The target presents a surface of mixed character: acidic side chains stand close to aromatic and aliphatic ones, so a binder has to supply positive charge in some places and greasy surface in others, often within a single helical turn. A lysine that suits a carboxylate may be wasted a few residues away, where a ring or a small nonpolar side chain would fit. The target is the immunity protein imm6 from Thermoactinomycetaceae, and the binder is a 70-residue minibinder. Nothing here was measured in a laboratory: the structures and the effects of every substitution alike are computed by a structure prediction model.

Target sequence: MKWIEWVNNVSSDAKAAYALALVEKYMIEIEKYDWFMMVREAIDMCWKWVEEKQYSGDDLYETVDNEEEDGLIYIEGLSFVGDDAYGPQAELIWSCAVDAVLYTARQAYEMRGEAFPQPVGINDDEFMDEEFNQKIKKVNGYKEEWSERLKEYLLENHPTGSDKKIKRDELLKLIS

Starting binder sequence: MFPFLSEEDEKELKEMIREFASEIGLTPEEAKEVMKAYFRLVKAGFGADEIFRELRELLEEIKEEKRRRR

In silico complex, binder last:
């Protein structure tokens, strides 16, 4: 099934959860970096939106960028300072995580009919195919079966219009 | 890594920044200032050519400051 067909047939929650679940497979690989907890917290907030709608689009976006000019997007600068602060694999994982957070924020804003910041507007369904989907495949150890299992489960259980609650632990078991 | 640029523009921008970092070194603070400038330009709706020019100017200023401190 083509990406655009899949996104048109699953809930907003499912779109976010797909990206988040794939990123979760790689969180262990970035645990050693000083900036890990920023990513861990942002991803956890996104899951709380998926499961309970606990956060607004603004709350999720602020993990990426905020008035203090602090957040996930500024981690990129570390790649220019030293060899062991950031590696090409860690860069891919970080980049996919940022995409997943912005995509989740996009779903949150759209669900309430709210205007959103320009960076959120860039993270639409087409961008996720052209960027996130291509980047995640380049991370060492990627298995296409993870994508296939997630898409199949979410299409079956969380189609467009579903109000069934997505459970993080159930998704992560599918790709364990 | 610059998620708001094309793959080719991102590559070219990263190469430019790496050249400056290789030549003069960047402190974590300076690297963060480069990223702040980048994201301010993205939020203001600037295109790749303008972003590239403005960041080059910032990097040249950083290089000049380091030269004067010697």
């Amino acid at each position: 099934m083509k990406w655009i067909e899949w996104v048109n047939n699953v809930s907003s929650d499912a779109k976010a959860a797909y990206a988040l679940a794939l990123v979760e497979k790689y969180m262990i690989e970035i645990e050693k970096y000083d900036w890990f907890m920023m990513v861990r917290e942002a991803i956890d907030m996104c899951w709380k939106w998926v499961e309970e709608k606990q956060y607004s689009g603004d709350d999720l976006y602020e993990t990426v960028d905020n008035e203090e000019e602090d957040g996930l997007i500024y981690i990129e600068g570390l790649s220019f300072v030293g060899d062991d602060a950031y590696g090409p694999q860690a860069e891919l994982i970080w980049s996919c995580a940022v995409d997943a957070v912005l995509y989740t924020a996009r779903q949150a804003y759209e669900m309430r009919g709210e205007a959103f910041p320009q960076p959120v507007g860039i993270n639409d369904d087409e961008f996720m195919d052209e960027e996130f989907n291509q980047k995640i495949k380049k991370v060492n150890g990627y298995k296409e079966e993870w994508s296939e299992r997630l898409k199949e489960y979410l299409l079956e259980n969380h189609p467009t219009g579903s109000d069934k609650k997505i459970k993080r632990d159930e998704l992560l078991k599918l790709i364990s | 890594m610059f998620p708001f640029l094309s793959e080719e523009d991102e590559k070219e921008l990263k190469e430019m920044i790496r050249e400056f970092a290789s030549e003069i070194g960047l402190t974590p603070e300076e690297a963060k200032e480069v990223m702040k400038a980048y994201f301010r330009l993205v939020k203001a709706g600037f295109g790749a050519d303008e972003i590239f020019r403005e960041l080059r100017e910032l990097l040249e200023e950083i290089k000049e400051e380091k030269r004067r401190r010697r």

In the predicted starting complex, the binder's second helix does much of the work. Its F39 lies against the target's D65, I73, Y74 and P119, while M35 covers E76 and G77 and K36 rests along E69 and Y74. Three basic residues of the same helix pair with target acids: K32 with D70, R40 with E69, and K43 with D65. From the first helix, K14, I17 and R18 surround the target's F80, and K14 also forms a salt bridge with E91. The binder's N-terminal loop adds F2 against F80 and F4 against P119 and I122. This starting binder is the first reference; each design below is compared with the reference of its moment.

The first design carries Y38K, in the binder's second helix. It scores above the reference and replaces it. Y38 has no lasting contact with the target, whereas K38 forms a salt bridge with the target's E76. Elsewhere, the binder's F4 gains contact with Q118 and A21 with F80. The likely benefit is charge pairing, since a lysine can answer the acid at E76 and a tyrosine cannot.

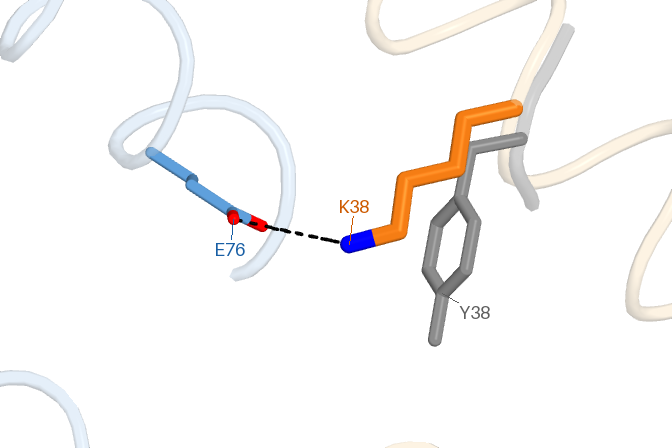
Close-up of Y38K beside the target's E76, with the old side chain in gray, the new one in orange and the target's residue in blue. Here and below, any dashes link polar atoms that lie close in one sampled model; the discussion ignores those that don't recur across predictions.

Further along the same helix, the next design makes the substitution K43R. It scores below the reference, which stays in place. K43 forms a salt bridge with the target's D65; R43 keeps that bridge and adds a hydrogen bond to Y74. On contacts alone the arginine looks at least as good, so they do not explain the weaker predicted binding.

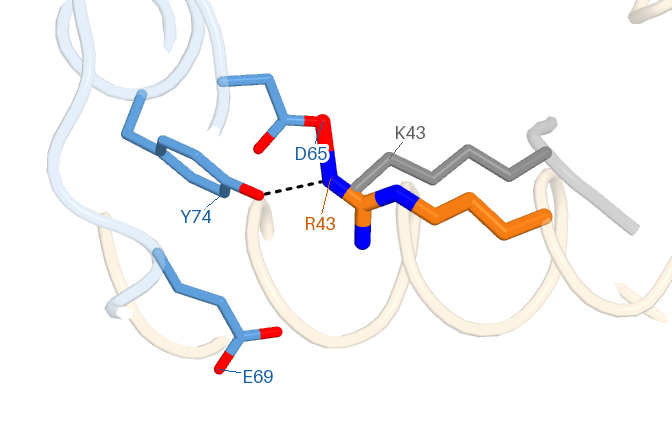
Close-up of K43R with the target's D65, E69 and Y74.

M35A then trims a long side chain in the middle of the second helix to a methyl group. Predicted binding is stronger, and A35 enters the reference. M35 rests against the target's E76, G77 and F80, while A35 only grazes Y74, G77 and F80. The binder also settles differently: R18 gains a hydrogen bond to the backbone of S79, V34 reaches F80 and F39 touches D65, while F4 loses Q118, A21 loses F80 and P28 loses V81. The smaller side chain may allow a closer fit, although this exchange of contacts does not prove it.

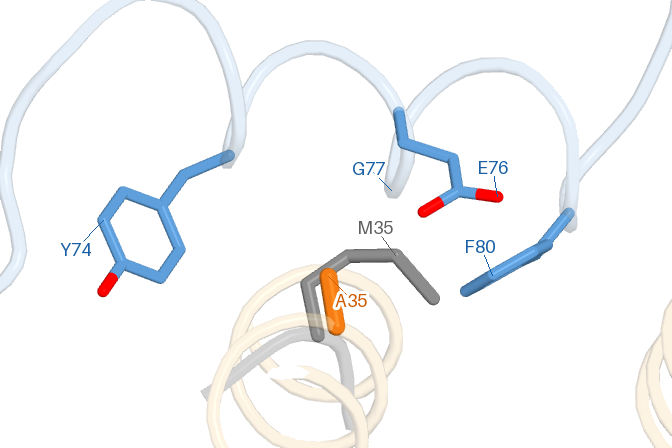
Close-up of M35A with the target's Y74, E76, G77 and F80.

One position on, K36R exchanges one basic side chain for another. The design scores level with the reference, which is kept. K36 lies along the target's E69 and Y74; R36 does the same, and adds a hydrogen bond to the backbone of E69 and a salt bridge with D70. These extra polar contacts bring no predicted gain, perhaps because the positive charge was already there.

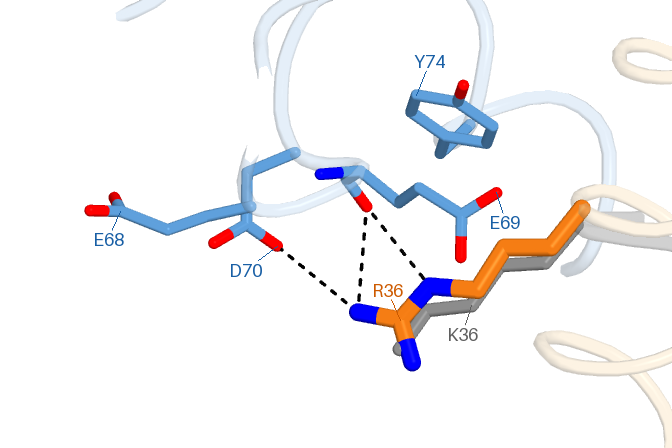
Close-up of K36R with the target's E68, E69, D70 and Y74.

Two substitutions come together in the next design, K32V and K36F, one helical turn apart on the second helix. The pair scores above the reference and becomes part of it. K32 merely skims the target's E69, while V32 rests against Y74 and G77. K36 touches E69 and Y74, while F36 spreads over D65, E69, G71, I73 and Y74. The binder moves as well: R18 now hydrogen-bonds to S79 and A35 meets E76 and F80, but V34 leaves F80, F39 leaves Y74 and K43 gives up its salt bridge with D65. Nonpolar side chains probably suit the surface around Y74 better than lysines do, though this design cannot divide the gain between the two positions.

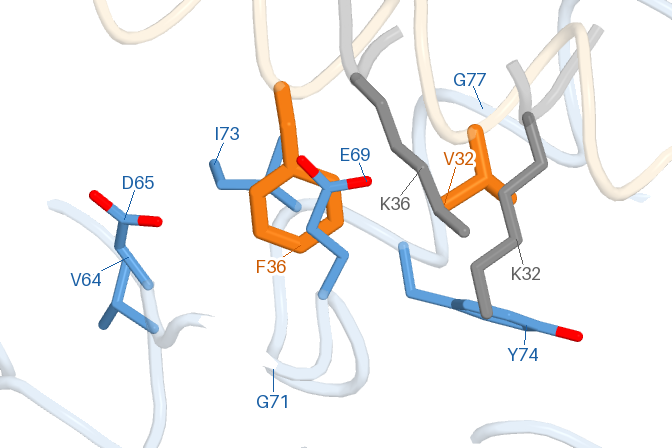
Close-up of K36F and K32V with the target's V64, D65, E69, G71, I73, Y74 and G77.

V32K and A35M, also made together, bring back the side chains that the starting binder had at these two positions. The design scores far below the reference, which is unchanged. V32's contacts with the target's Y74 and G77 give way to K32 lying along E69, with a hydrogen bond to that residue's backbone. M35 keeps A35's contacts with E76 and F80 and adds G77. The binder shifts again: K14 pairs with E76 and K43 with D65, while R18 loses its hydrogen bond to S79 and F36 loses D65. Losing nonpolar contact at position 32 may contribute, but the two substitutions cannot be separated.

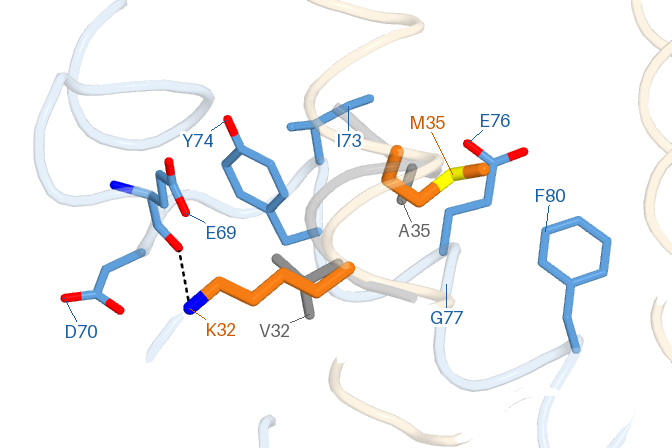
Close-up of A35M and V32K with the target's E69, D70, I73, Y74, E76, G77 and F80.

V32F tests a larger nonpolar side chain at position 32 by itself. Predicted binding is far weaker, and V32 stays. V32 sits against the target's Y74 and G77; F32 keeps Y74 and reaches I73 but gives up G77. Around it, K14 and A35 both lose contact with F80, even as R18 gains a salt bridge with E91. The ring is probably too bulky for this spot, greasy though it is.

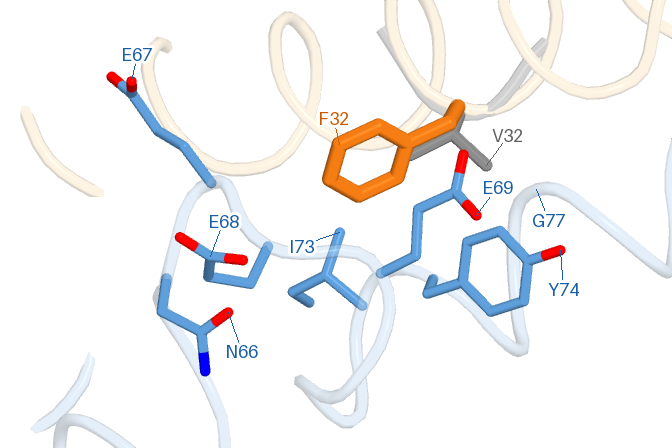
Close-up of V32F with the target's N66, E67, E68, E69, I73, Y74 and G77.

Position 43 returns with K43N. The design scores about the same as the reference, which keeps its lysine. In the current pose, K43 lies against the target's P119 and I122 and hydrogen-bonds to N123. N43 holds the first two contacts and drops the hydrogen bond, which suggests that this bond counts for little in the prediction.

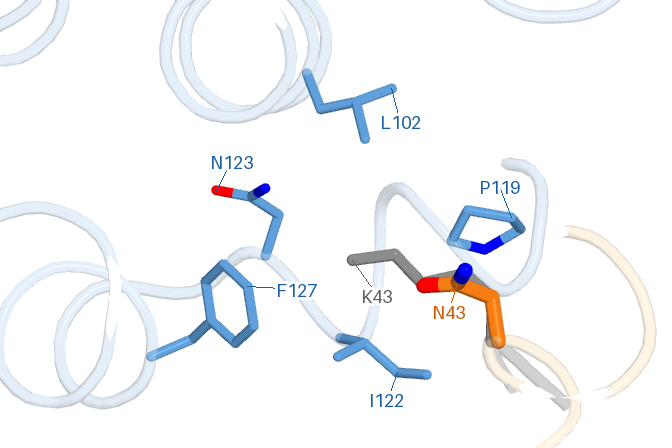
Close-up of K43N with the target's L102, P119, I122, N123 and F127.

E33M replaces an acid on the second helix with a nonpolar side chain. There is no real change in score, and E33 remains. Both E33 and M33 do no more than brush the target's E69, so the position probably lies too far out to matter much.

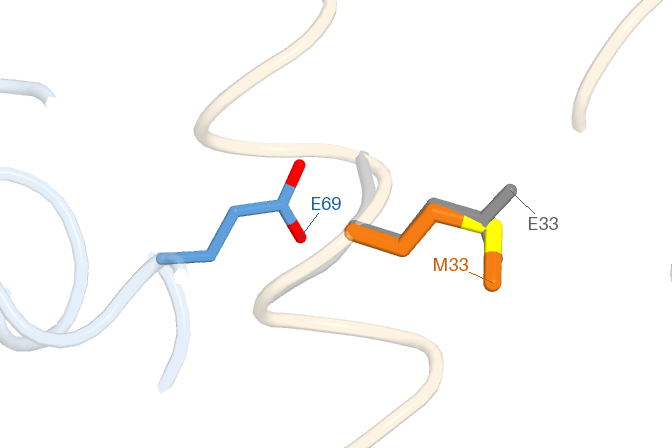
Close-up of E33M with the target's E69.

A31D puts a negative charge where the second helix has a methyl group. The design falls far below the reference, and A31 is retained. A31 rests on the target's V81; D31 touches both F80 and V81. Meanwhile R18 loses its hydrogen bond to S79 and V32 loses G77, while F4 gains E131 and K38 adds contact with E76. A carboxylate set against two nonpolar side chains is a plausible cause, since it gives up water without finding a partner there.

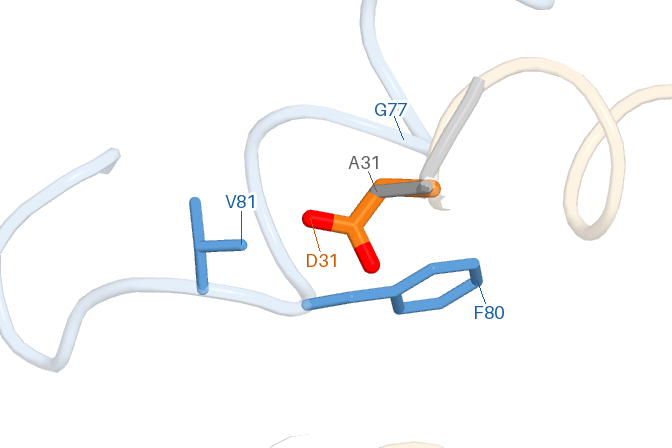
Close-up of A31D with the target's G77, F80 and V81.

K38R keeps the positive charge at position 38 but changes its carrier. It scores below the reference, so K38 stays. Lysine and arginine both form the salt bridge with the target's E76, and the one recorded loss is K14's contact with F80. That may matter, but the contacts give no firm reason for the preference.

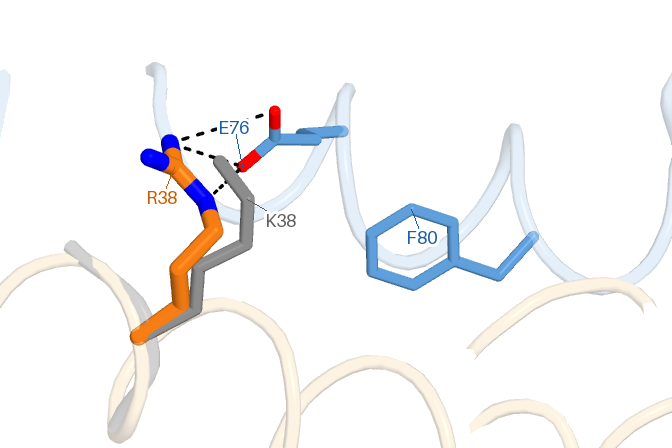
Close-up of K38R with the target's E76 and F80.

The next design joins A35D to K43Q. Predicted binding is far weaker, and neither substitution is kept. A35 touches the target's E76 and F80; D35 touches these and G77, and hydrogen-bonds to the backbone of G77, but it also brings a second negative charge close to E76. At position 43, Q43 keeps P119 and loses both I122 and the hydrogen bond to N123. R18 loses its hydrogen bonds to S79, and F39 loses V64. Repulsion between D35 and E76 is a reasonable suspect, though the pairing leaves the blame unassigned.

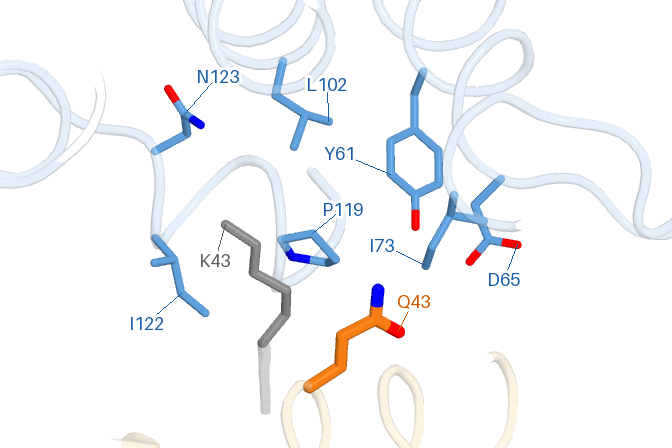
Close-up of K43Q, from the design that also carries A35D, with the target's Y61, D65, I73, L102, P119, I122 and N123.

F36V shortens the aromatic side chain at position 36 and stands alone. It scores far below the reference, which keeps F36. The phenylalanine covers the target's D65, E69, G71, I73 and Y74, whereas V36 makes only slight contact with D65, E69 and I73. V32 also loses G77, R40 loses its salt bridge with E69, and K14 trades F80 for a salt bridge with E76. Valine is nonpolar too, so what is missing is probably size.

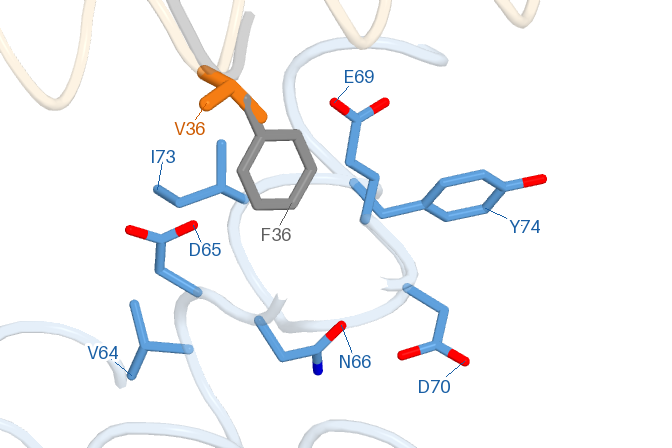
Close-up of F36V with the target's V64, D65, N66, E69, D70, I73 and Y74.

L26M, in the loop before the second helix, is combined with A31H, within that helix. The design scores far below the reference, and both original residues stay. L26 has only a faint contact with the target's V81, and M26 has none that lasts. A31 rests on V81, while H31 meets F80 and V81, and V32 loses G77. A larger, more polar side chain at position 31 may be poorly placed against this nonpolar surface, but the design does not isolate it.

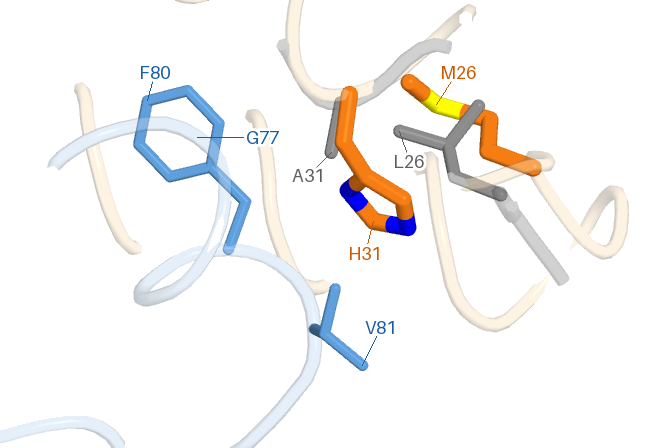
Close-up of A31H and L26M with the target's G77, F80 and V81.

K43R appears again, now in a reference whose second helix has changed since the substitution was first made. This time it scores above the reference, and R43 is carried forward. K43 touches the target's P119 and I122 and hydrogen-bonds to N123; R43 keeps all of this and adds a salt bridge with D99. The new charge pairing probably accounts for the gain, and the contrast with the earlier result shows how far a substitution can depend on the pose around it.

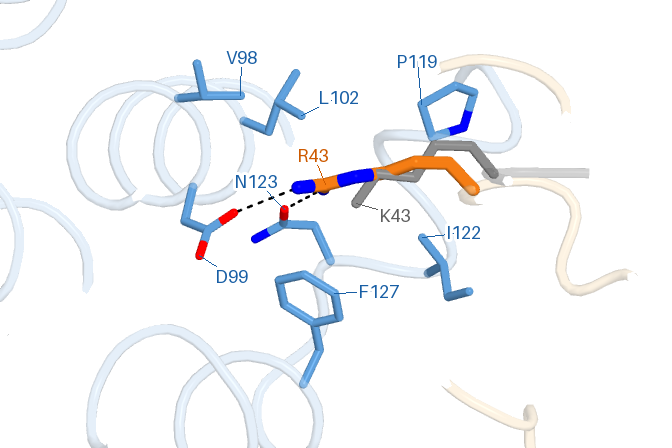
Close-up of K43R with the target's V98, D99, L102, P119, I122, N123 and F127.

A21E, on the first helix, is paired with A35H, on the second. The design scores far below the reference, and both alanines stay. In the reference, A21 lightly touches the target's F80 and V81, and A35 rests against E76 and F80. The model does not place this variant reliably, so its new contacts cannot be read. Both substitutions put larger, polar side chains close to F80, which may be part of the trouble.

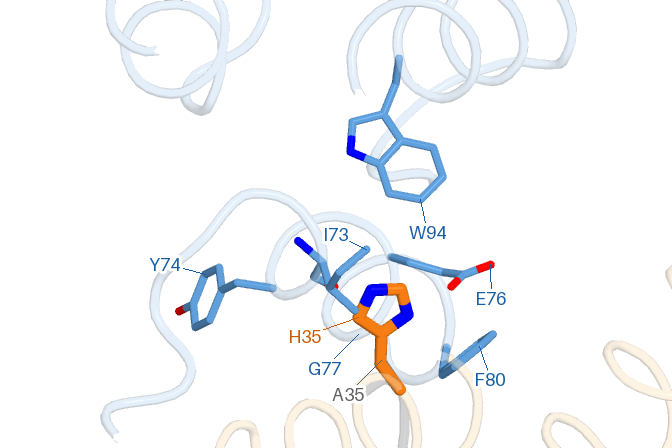
Close-up of A35H, laid onto the earlier design's pose, with the target's I73, Y74, E76, G77, F80 and W94.

The best design overall is therefore the reference carrying K32V, M35A, K36F, Y38K and K43R. It scores far above the starting binder, and its interface is predicted with confidence.

Final binder sequence: MFPFLSEEDEKELKEMIREFASEIGLTPEEAVEVAFAKFRLVRAGFGADEIFRELRELLEEIKEEKRRRR

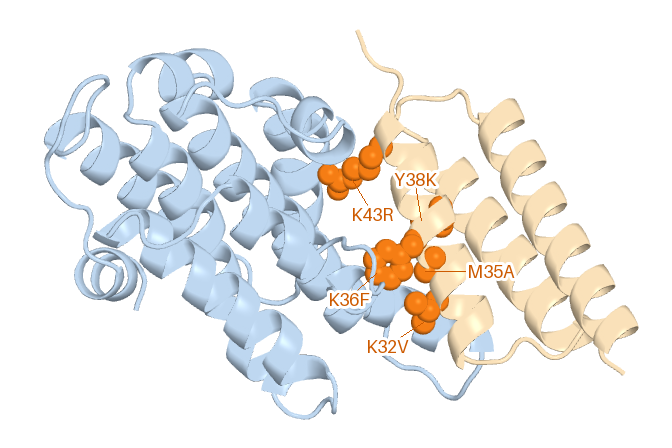
The whole final complex, with the target in pale blue, the binder in pale orange and the side chains that differ from the starting binder shown as orange spheres.

The predictions favor a binder whose second helix is nonpolar where it faces the target's I73, Y74, G77, F80 and V81, and basic where it meets acids. Position 36 wants a large aromatic side chain: phenylalanine spreads across I73, Y74 and their neighbors, and valine is far too small a substitute. Position 32 favors a compact nonpolar side chain, since phenylalanine costs a great deal there; lysine also looks poor, but it was exchanged only alongside other substitutions. Position 31 is best left as alanine against V81. Aspartate is strongly disfavored, and histidine is doubtful because it came with a second substitution. At position 35, alanine improves on methionine in the one design that tests it alone; aspartate and histidine appear only in poorly scoring combinations, so the case against them is weaker.

Charge helps where it finds a partner. Position 38 wants lysine facing E76, and arginine scores lower even with the same salt bridge. At position 43, arginine is favored once it can reach D99 while still resting on P119 and I122, but the same residue scores lower in the earlier pose, where it pairs with D65. Several contacts in the final complex were never tested by substitution, among them F39 against V64, I73, L102 and P119, R40 with D65 and E69, K14 with F80 and E91, and R18 with S79 and F80; keeping them is sensible but unproven. What to avoid is clearer: negative charge against F80 and V81, and bulk at position 32. An added polar contact is no guarantee either, as K36R shows, so each new side chain is best judged by how it suits its surroundings as well as by the contacts it gains.